Side-chain swaps in a minibinder against a nicotinamidase-related amidase

The site on this nicotinamidase-related amidase from Butyrivibrio posed a problem of mixed chemistry. Its loops and helices placed acidic and basic groups among hydrophobic ones, so a binder had to cover nonpolar surface while accommodating charges of both signs. All structures and changes in binding described here were predicted by a computational model, and none was observed experimentally.

Target sequence: MKILLVIDVQEKYLNYYDADLLPRINAKIAAANSTGTHVFYIRNIGIHGDDGSYALAKDLLIVSDYIYEKKFPSAFTNDSFVKELKIQNVTELEIIGVDGNSCIKKTCLDAANAGYKVTLNLQCTATRNEKIFEKTLNELRNAGVIITV

Starting binder sequence, 75 residues: MEKFGISKEDLEKEIEKLYEIDEKFEDEFEERGLDDELYEAYLALKSNKDPKEVYKAVKKVVDRAEEIEKEEKKK

Modelled complex:
Amino acid sequence: MKILLVIDVQEKYLNYYDADLLPRINAKIAAANSTGTHVFYIRNIGIHGDDGSYALAKDLLIVSDYIYEKKFPSAFTNDSFVKELKIQNVTELEIIGVDGNSCIKKTCLDAANAGYKVTLNLQCTATRNEKIFEKTLNELRNAGVIITV
Amino acid sequence: MEKFGISKEDLEKEIEKLYEIDEKFEDEFEERGLDDELYEAYLALKSNKDPKEVYKAVKKVVDRAEEIEKEEKKK
């Protein structure tokens, strides 16, 4: 089974990225939902825990209850998330969100190392630091991550 | 930088401090690959690897983070 995994699309982070990012992400979520693909959401809550400032983006399209938190870069540090992937017999992840050089990178690598088929959708991904992003993409490709444009 | 012990609890606290520094210097960590080294140290701790090896990994990140802090103060 394939899921769409939406990483750190949170109100406090949106201003770092182009205004067109969120509409592209919402279109992808709507397309996935229309075909019965389950959508999972991850939000960062900071190393000291959720102080109320870590809400998912106000205008983010929410189509499921599969919403998980993390204090560390990778979604795979949340044991409940990993357990749910096994319960649903997930074998393939399509990953979208931010930031391409941090949480996206670490989650993609962990997923590939865990044996998932991983696709990173660049149209729905953004990074604050384009200077190093090509290096990041090469690392992901070397780990077997499929990059789609 | 203060010395820290090799107990799992001490190493966890030190890793948390390093992530606080990472939040201030995200670009510098990423450009030097230090964010990767920090995450690897975290994974080693969570997988219960030899505490001495985890300590060495954490200490390396601490030393490099101190270099970043010193460099940024000079700017």

The starting binder used three helices. The first lay against target Ile47, His48, Phe72 and Pro73, the second met target Arg128 and Asn129, and the third reached target Phe72 to Thr77, Lys105, Lys106 and Asp110. Every swap refers to the binder. Each design was made from, and compared with, the current lead, initially the starting binder.

Glu16Met + Glu26Ser + Glu30Leu + Asp36Tyr ranked far worse. The swaps removed the carboxylates that paired Glu26 with target Arg128 and Asp36 with target Lys105 and Lys106. The model could not place the binder reliably, so new contacts could not be assessed.

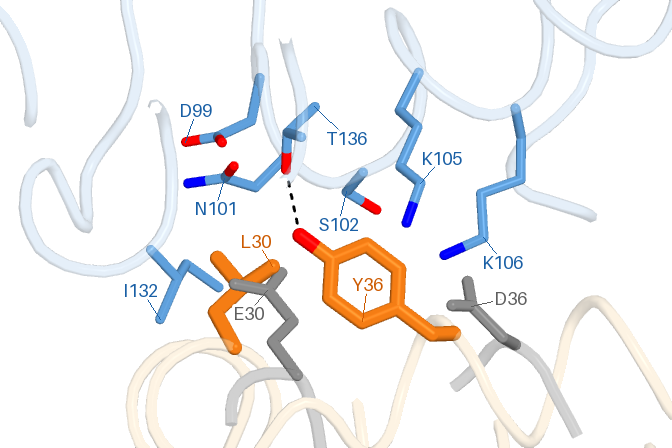
Asp36Tyr and Glu30Leu near target Asn101, Lys105, Lys106 and Ile132, with old side chains gray, new ones orange and target residues blue. In every panel, a dashed line is a polar contact in that particular model; only those that persist from model to model count as bonds in the text.

For Glu20Ser + Glu26Asp + Asp27Glu + Asp36Ser, the predicted effect was strongly negative, and the binding mode became uncertain. The acids facing target Arg128 changed only in length, but serine may have been a poor substitute against target His48 and could not form the salt bridges of Asp36.

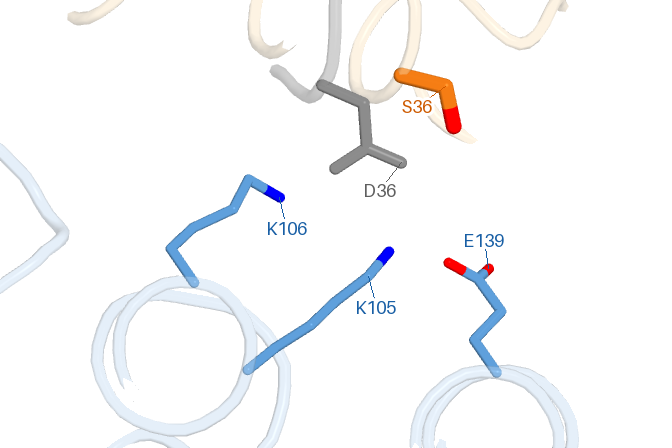
Asp36Ser with target Lys105, Lys106 and Glu139.

Tyr39Leu + Leu43Glu underperformed badly in silico, yielding no dependable complex. Tyr39 had rested against target Pro73, Ser74, Thr77 and Lys106 while hydrogen-bonding to Asp110. Leucine lacked both its ring and its hydroxyl, and Glu43 probably brought a repelling charge toward that same target aspartate.

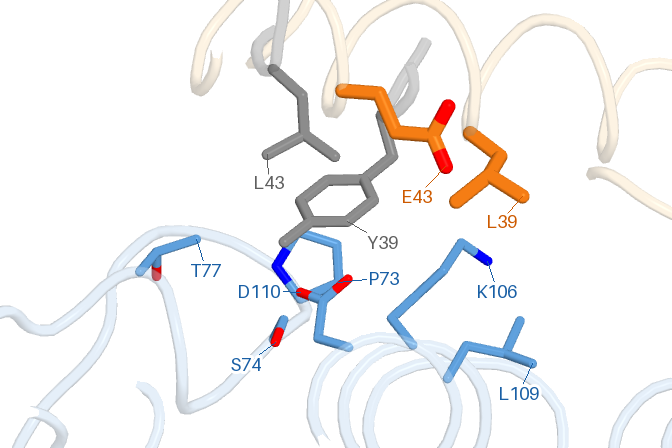
Tyr39Leu and Leu43Glu, overlaid on the earlier pose, with target Pro73, Thr77, Lys106 and Asp110.

Predicted affinity was lower for Glu20Asp + Glu31Pro. The shorter acid at position 20 still hydrogen-bonded to target His48, whereas proline gave up the hydrogen bond from Glu31 to target Asn129. Proline also lacks a backbone NH and may have strained the second helix.

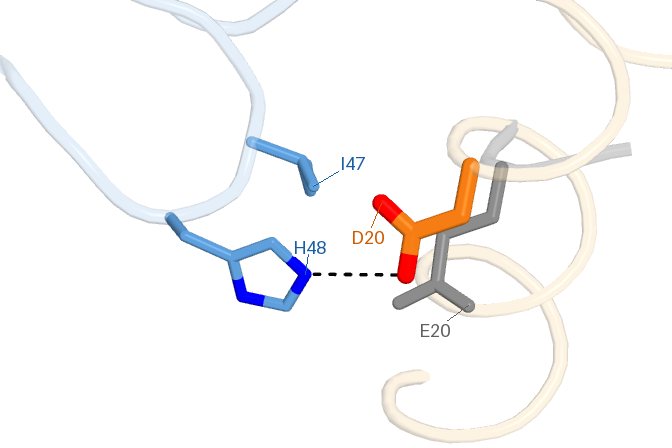
Glu20Asp with target Ile47 and His48.

Glu20Pro + Glu30Lys ranked much worse and could not be positioned with confidence. Proline removed the group that bonded to target His48 and may have distorted the first helix. Glu30 had only grazed the target, and the effect of reversing its charge could not be separated.

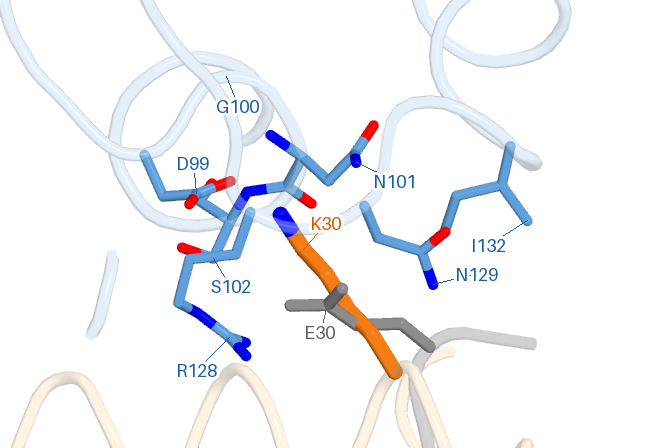
Glu30Lys, overlaid on the earlier pose, with target Asp99, Asn101, Arg128 and Ile132.

Asp27Gln + Leu43Lys outperformed the starting binder in silico and became the current lead. Leu43 had scarcely reached target Asp110, but lysine formed a salt bridge with it. Gln27 surrendered a salt bridge to target Arg128 and only brushed Asn129. The new charge pair was the likelier benefit, although neither swap was tested alone.

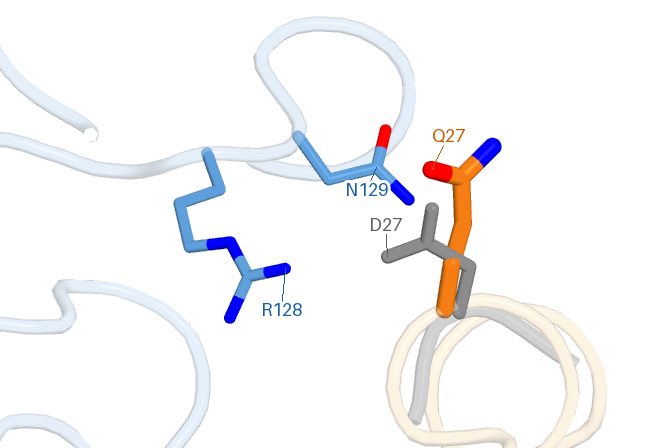
Asp27Gln with target Arg128 and Asn129.

With Glu26Arg + Val54Ile, predicted affinity was much lower. Position 26 went from a salt bridge with target Arg128 to a close approach between positive charges, while position 54 had no lasting target contact in either form. Repulsion in this arrangement was a plausible cause.

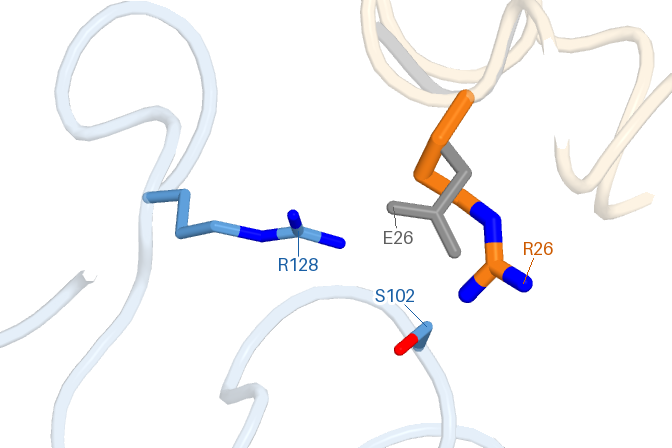
Glu26Arg with target Ser102 and Arg128.

Tyr19Trp + Glu20Leu + Glu26Met + Asp36Thr had a large negative predicted effect and left the binder's position unresolved. The acids serving target His48, Arg128, Lys105 and Lys106 were lost together. Tryptophan may also have been too bulky where Tyr19 had fitted against target Ile47, Phe72 and Pro73.

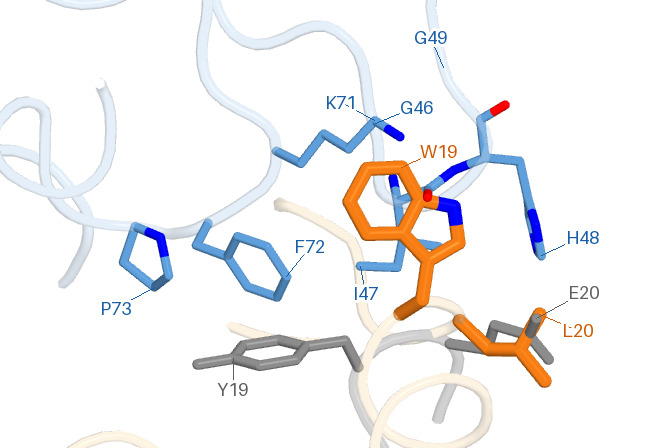
Tyr19Trp and Glu20Leu, overlaid on the earlier pose, with target Ile47, His48, Phe72 and Pro73.

Glu26Arg + Glu30Ile + Arg32Ser + Pro51Leu ranked better, and all four swaps were carried forward in the current lead. Glu30 had sat near the like charge of target Asp99, whereas isoleucine nestled against target Asn101 and Ile132. This time Arg26 skimmed target Ser102 without crowding Arg128, suggesting that its cost depended on its surroundings. Binder Glu23 gained contact with target Ile47, including a hydrogen bond to its backbone, and binder Gln27 settled against target Arg128. Positions 32 and 51 made no steady target contact. Trading repulsion for packing at position 30 probably helped, but was not isolated.

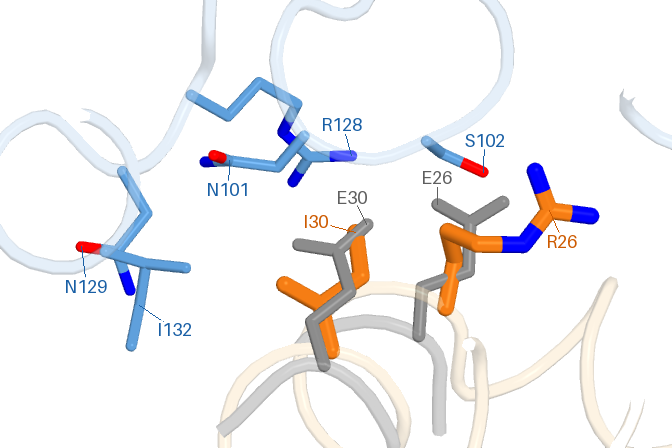
Glu30Ile and Glu26Arg with target Asn101, Ser102, Arg128 and Ile132.

Glu20Leu + Glu23Leu underperformed in silico. Leu20 lay against target Ile47 and His48 but could not hydrogen-bond to the histidine, and Leu23 lost hold of Ile47 altogether. Binder Ile30 also slipped off target Asn101. Nonpolar contact apparently did not repay the lost hydrogen bonds.

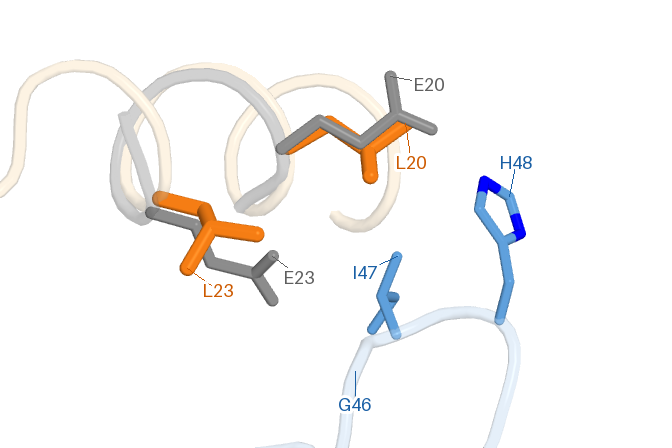
Glu20Leu and Glu23Leu with target Gly46, Ile47 and His48.

The predicted effect of Arg26Lys + Asp35Thr + Asp36Glu + Tyr39His was sharply negative, with no trustworthy placement. Asp35 had hydrogen-bonded to target Ser102 and paired with Lys106, and threonine removed its charge. Glu36 kept its charge but was longer, and histidine probably could not span the surface that Tyr39 had covered.

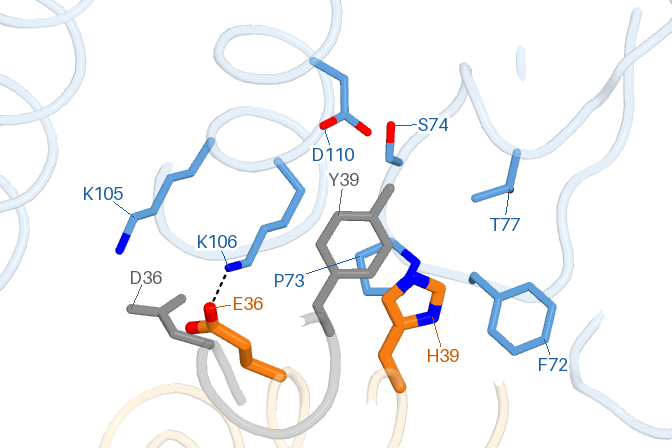
Tyr39His and Asp36Glu with target Pro73, Thr77, Lys105, Lys106 and Asp110.

Glu23Arg + Gln27Leu + Ile30Tyr + Glu31His ranked far worse, and the binder shifted on the target. Arg23 found hydrogen bonds to target Asn44 and the backbone of Ile45 and Lys71, and Leu27 stayed against target Arg128. However, Tyr30 left target Asn101 and Ile132 for Asp99 and Ser102, and His31 lost the bond to target Asn129. The new bonds apparently did not compensate for the altered fit.

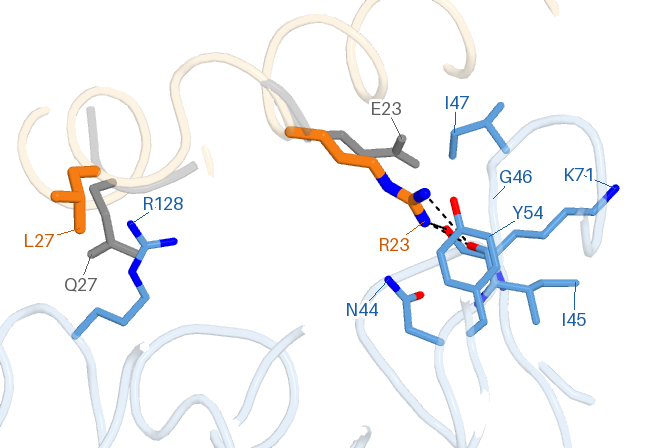
Glu23Arg and Gln27Leu with target Asn44, Ile45, Ile47, Lys71 and Arg128.

Predicted affinity was far lower for Glu16Trp + Gln27Asp + Asp36Gln + Tyr42Val, whose orientation remained uncertain. Asp27 restored a starting residue, but Gln36 offered the target lysines no charge. Valine probably covered less of target Phe72 and Thr77 than tyrosine had, and tryptophan added bulk beside target Ile47.

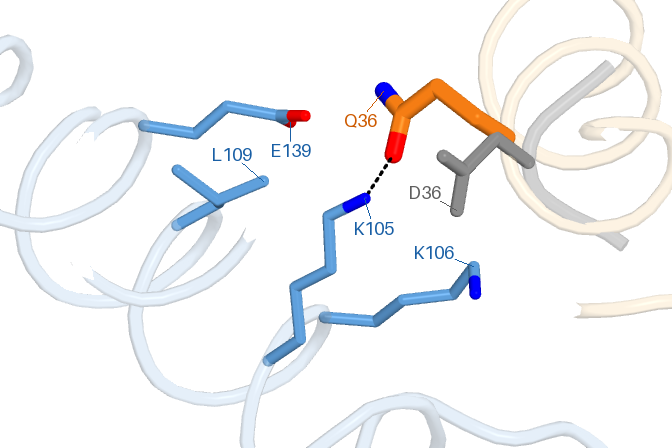
Asp36Gln with target Lys105, Lys106 and Glu139.

Glu20Asn + Glu23Tyr + Tyr39Asp + Lys43His fell far behind the current lead in silico, without a credible bound structure. Both acids bonding to target Ile47 and His48 were replaced. Near target Asp110, an acid displaced the hydrogen-bonding tyrosine and a mostly neutral histidine displaced the lysine, probably turning attraction into repulsion.

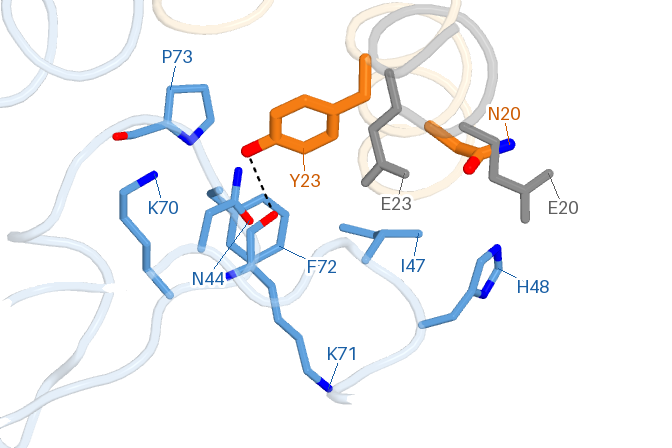
Glu23Tyr and Glu20Asn with target Asn44, Ile47, His48 and Phe72.

Glu20Asp + Tyr42Arg ranked worse. Asp20 kept the hydrogen bond to target His48, and Arg42 still lay on target Phe72 and Thr77. Elsewhere, binder Tyr19, Asp35 and Tyr39 lost contact with target Ile47, Ser102 and Pro73, respectively, suggesting a looser fit that could not be assigned to either swap.

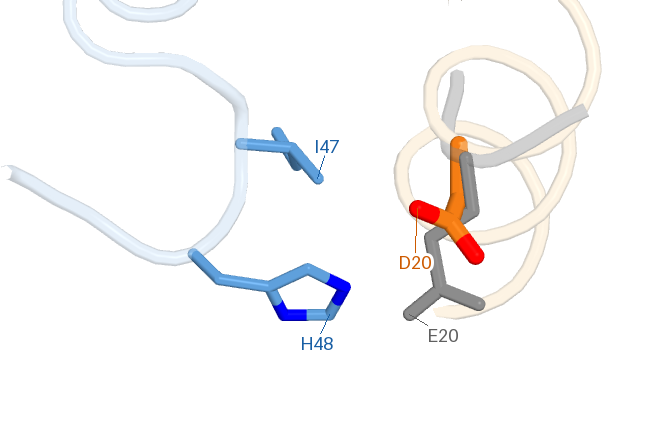
Glu20Asp beside target Ile47 and His48.

Glu53Lys + Glu69Met left predicted affinity essentially unchanged and was not carried forward. Both positions lay in the fourth helix, without sustained target contact before or after, which probably explained the indifference.

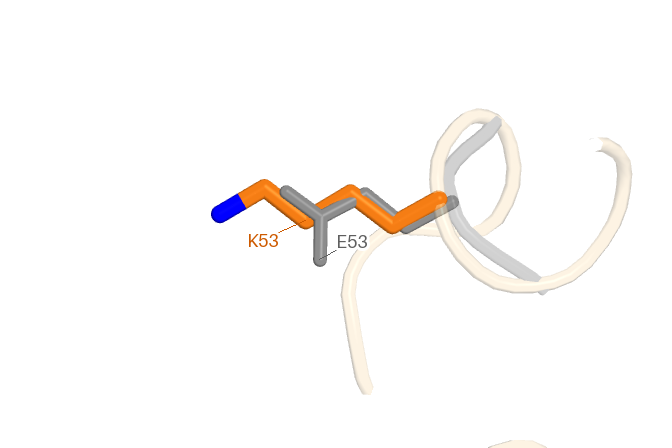
Glu53Lys, with no target residue near enough to be drawn.

Tyr19Met + Glu20Phe + Glu31Met + Asp35Pro had a strongly negative predicted effect, and the model settled on no reliable complex. The swaps removed the ring against target Phe72 and Pro73 and the polar partners of target His48, Asn129 and Ser102, along with a salt bridge to target Lys106.

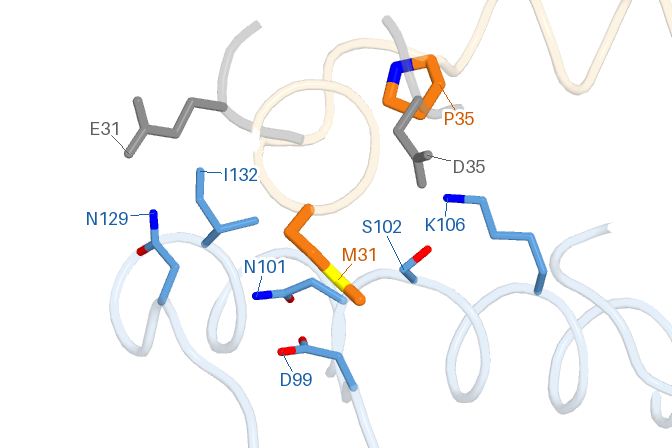
Glu31Met and Asp35Pro, overlaid on the earlier pose, with target Ser102, Lys106 and Asn129.

Glu16Gln + Tyr19Phe + Ile30Leu + Glu31Gln ranked much worse, despite being chemically conservative. Gln16, Phe19 and Gln31 kept their predecessors' contacts, while Leu30 exchanged target Ile132 for Ser102. Binder Asp35 lost its bond to target Ser102, and binder Tyr42 lost target Thr77. These modest differences did not fully explain so large a drop.

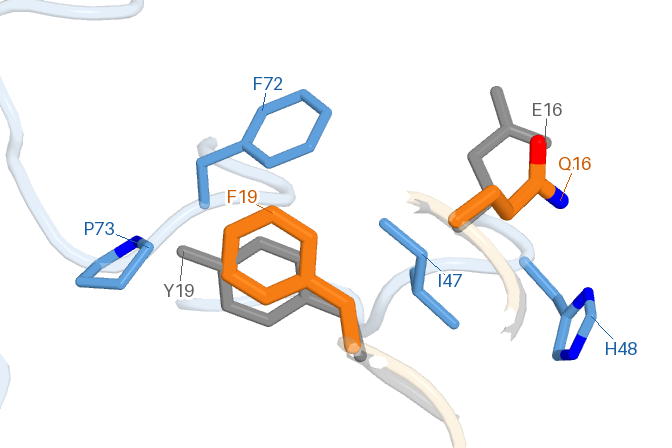
Tyr19Phe and Glu16Gln with target Ile47, His48, Phe72 and Pro73.

The best design overall carried Glu26Arg + Asp27Gln + Glu30Ile + Arg32Ser + Leu43Lys + Pro51Leu. It ranked better than the starting binder, and its interface was predicted with confidence.

Final binder sequence: MEKFGISKEDLEKEIEKLYEIDEKFRQEFIESGLDDELYEAYKALKSNKDLKEVYKAVKKVVDRAEEIEKEEKKK

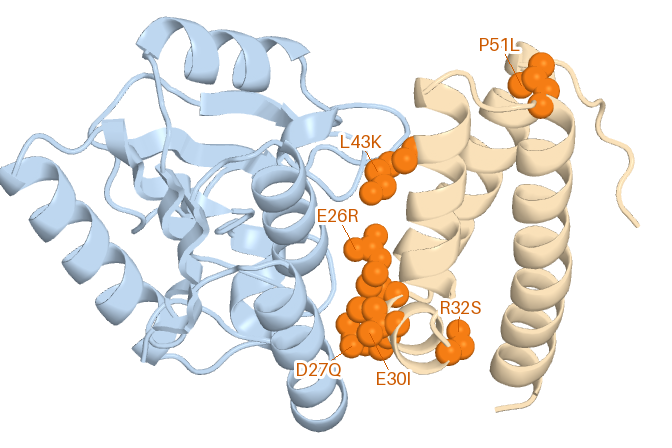
The whole final complex, with the target pale blue, the binder pale orange and side chains differing from the start as orange spheres.

Because swaps always came in groups, preferences at single positions remained inferences. On the binder's third helix, the predictions favored aspartates at 35 and 36 facing target Lys105 and Lys106, Tyr39 covering target Pro73, Ser74 and Thr77 while bonding to Asp110, and Lys43 pairing with that same aspartate. Tyrosines at 19 and 42 suited the surface around target Phe72. On the first helix, glutamates at 20 and 23 supplied hydrogen bonds to target His48 and the Ile47 backbone, with Glu16 resting alongside. On the second, the preferred residues were a branched, nonpolar Ile30 against target Asn101 and Ile132, and Glu31 bonding to target Asn129. Salt bridges to target Arg128 proved dispensable in the model, with Gln27 lying against it instead.

The predictions disfavored designs that replaced Tyr19, Asp36 or Tyr39, exchanged hydrogen-bonding acids for nonpolar side chains, introduced proline into the contacting helices, or held a positive charge close to target Arg128.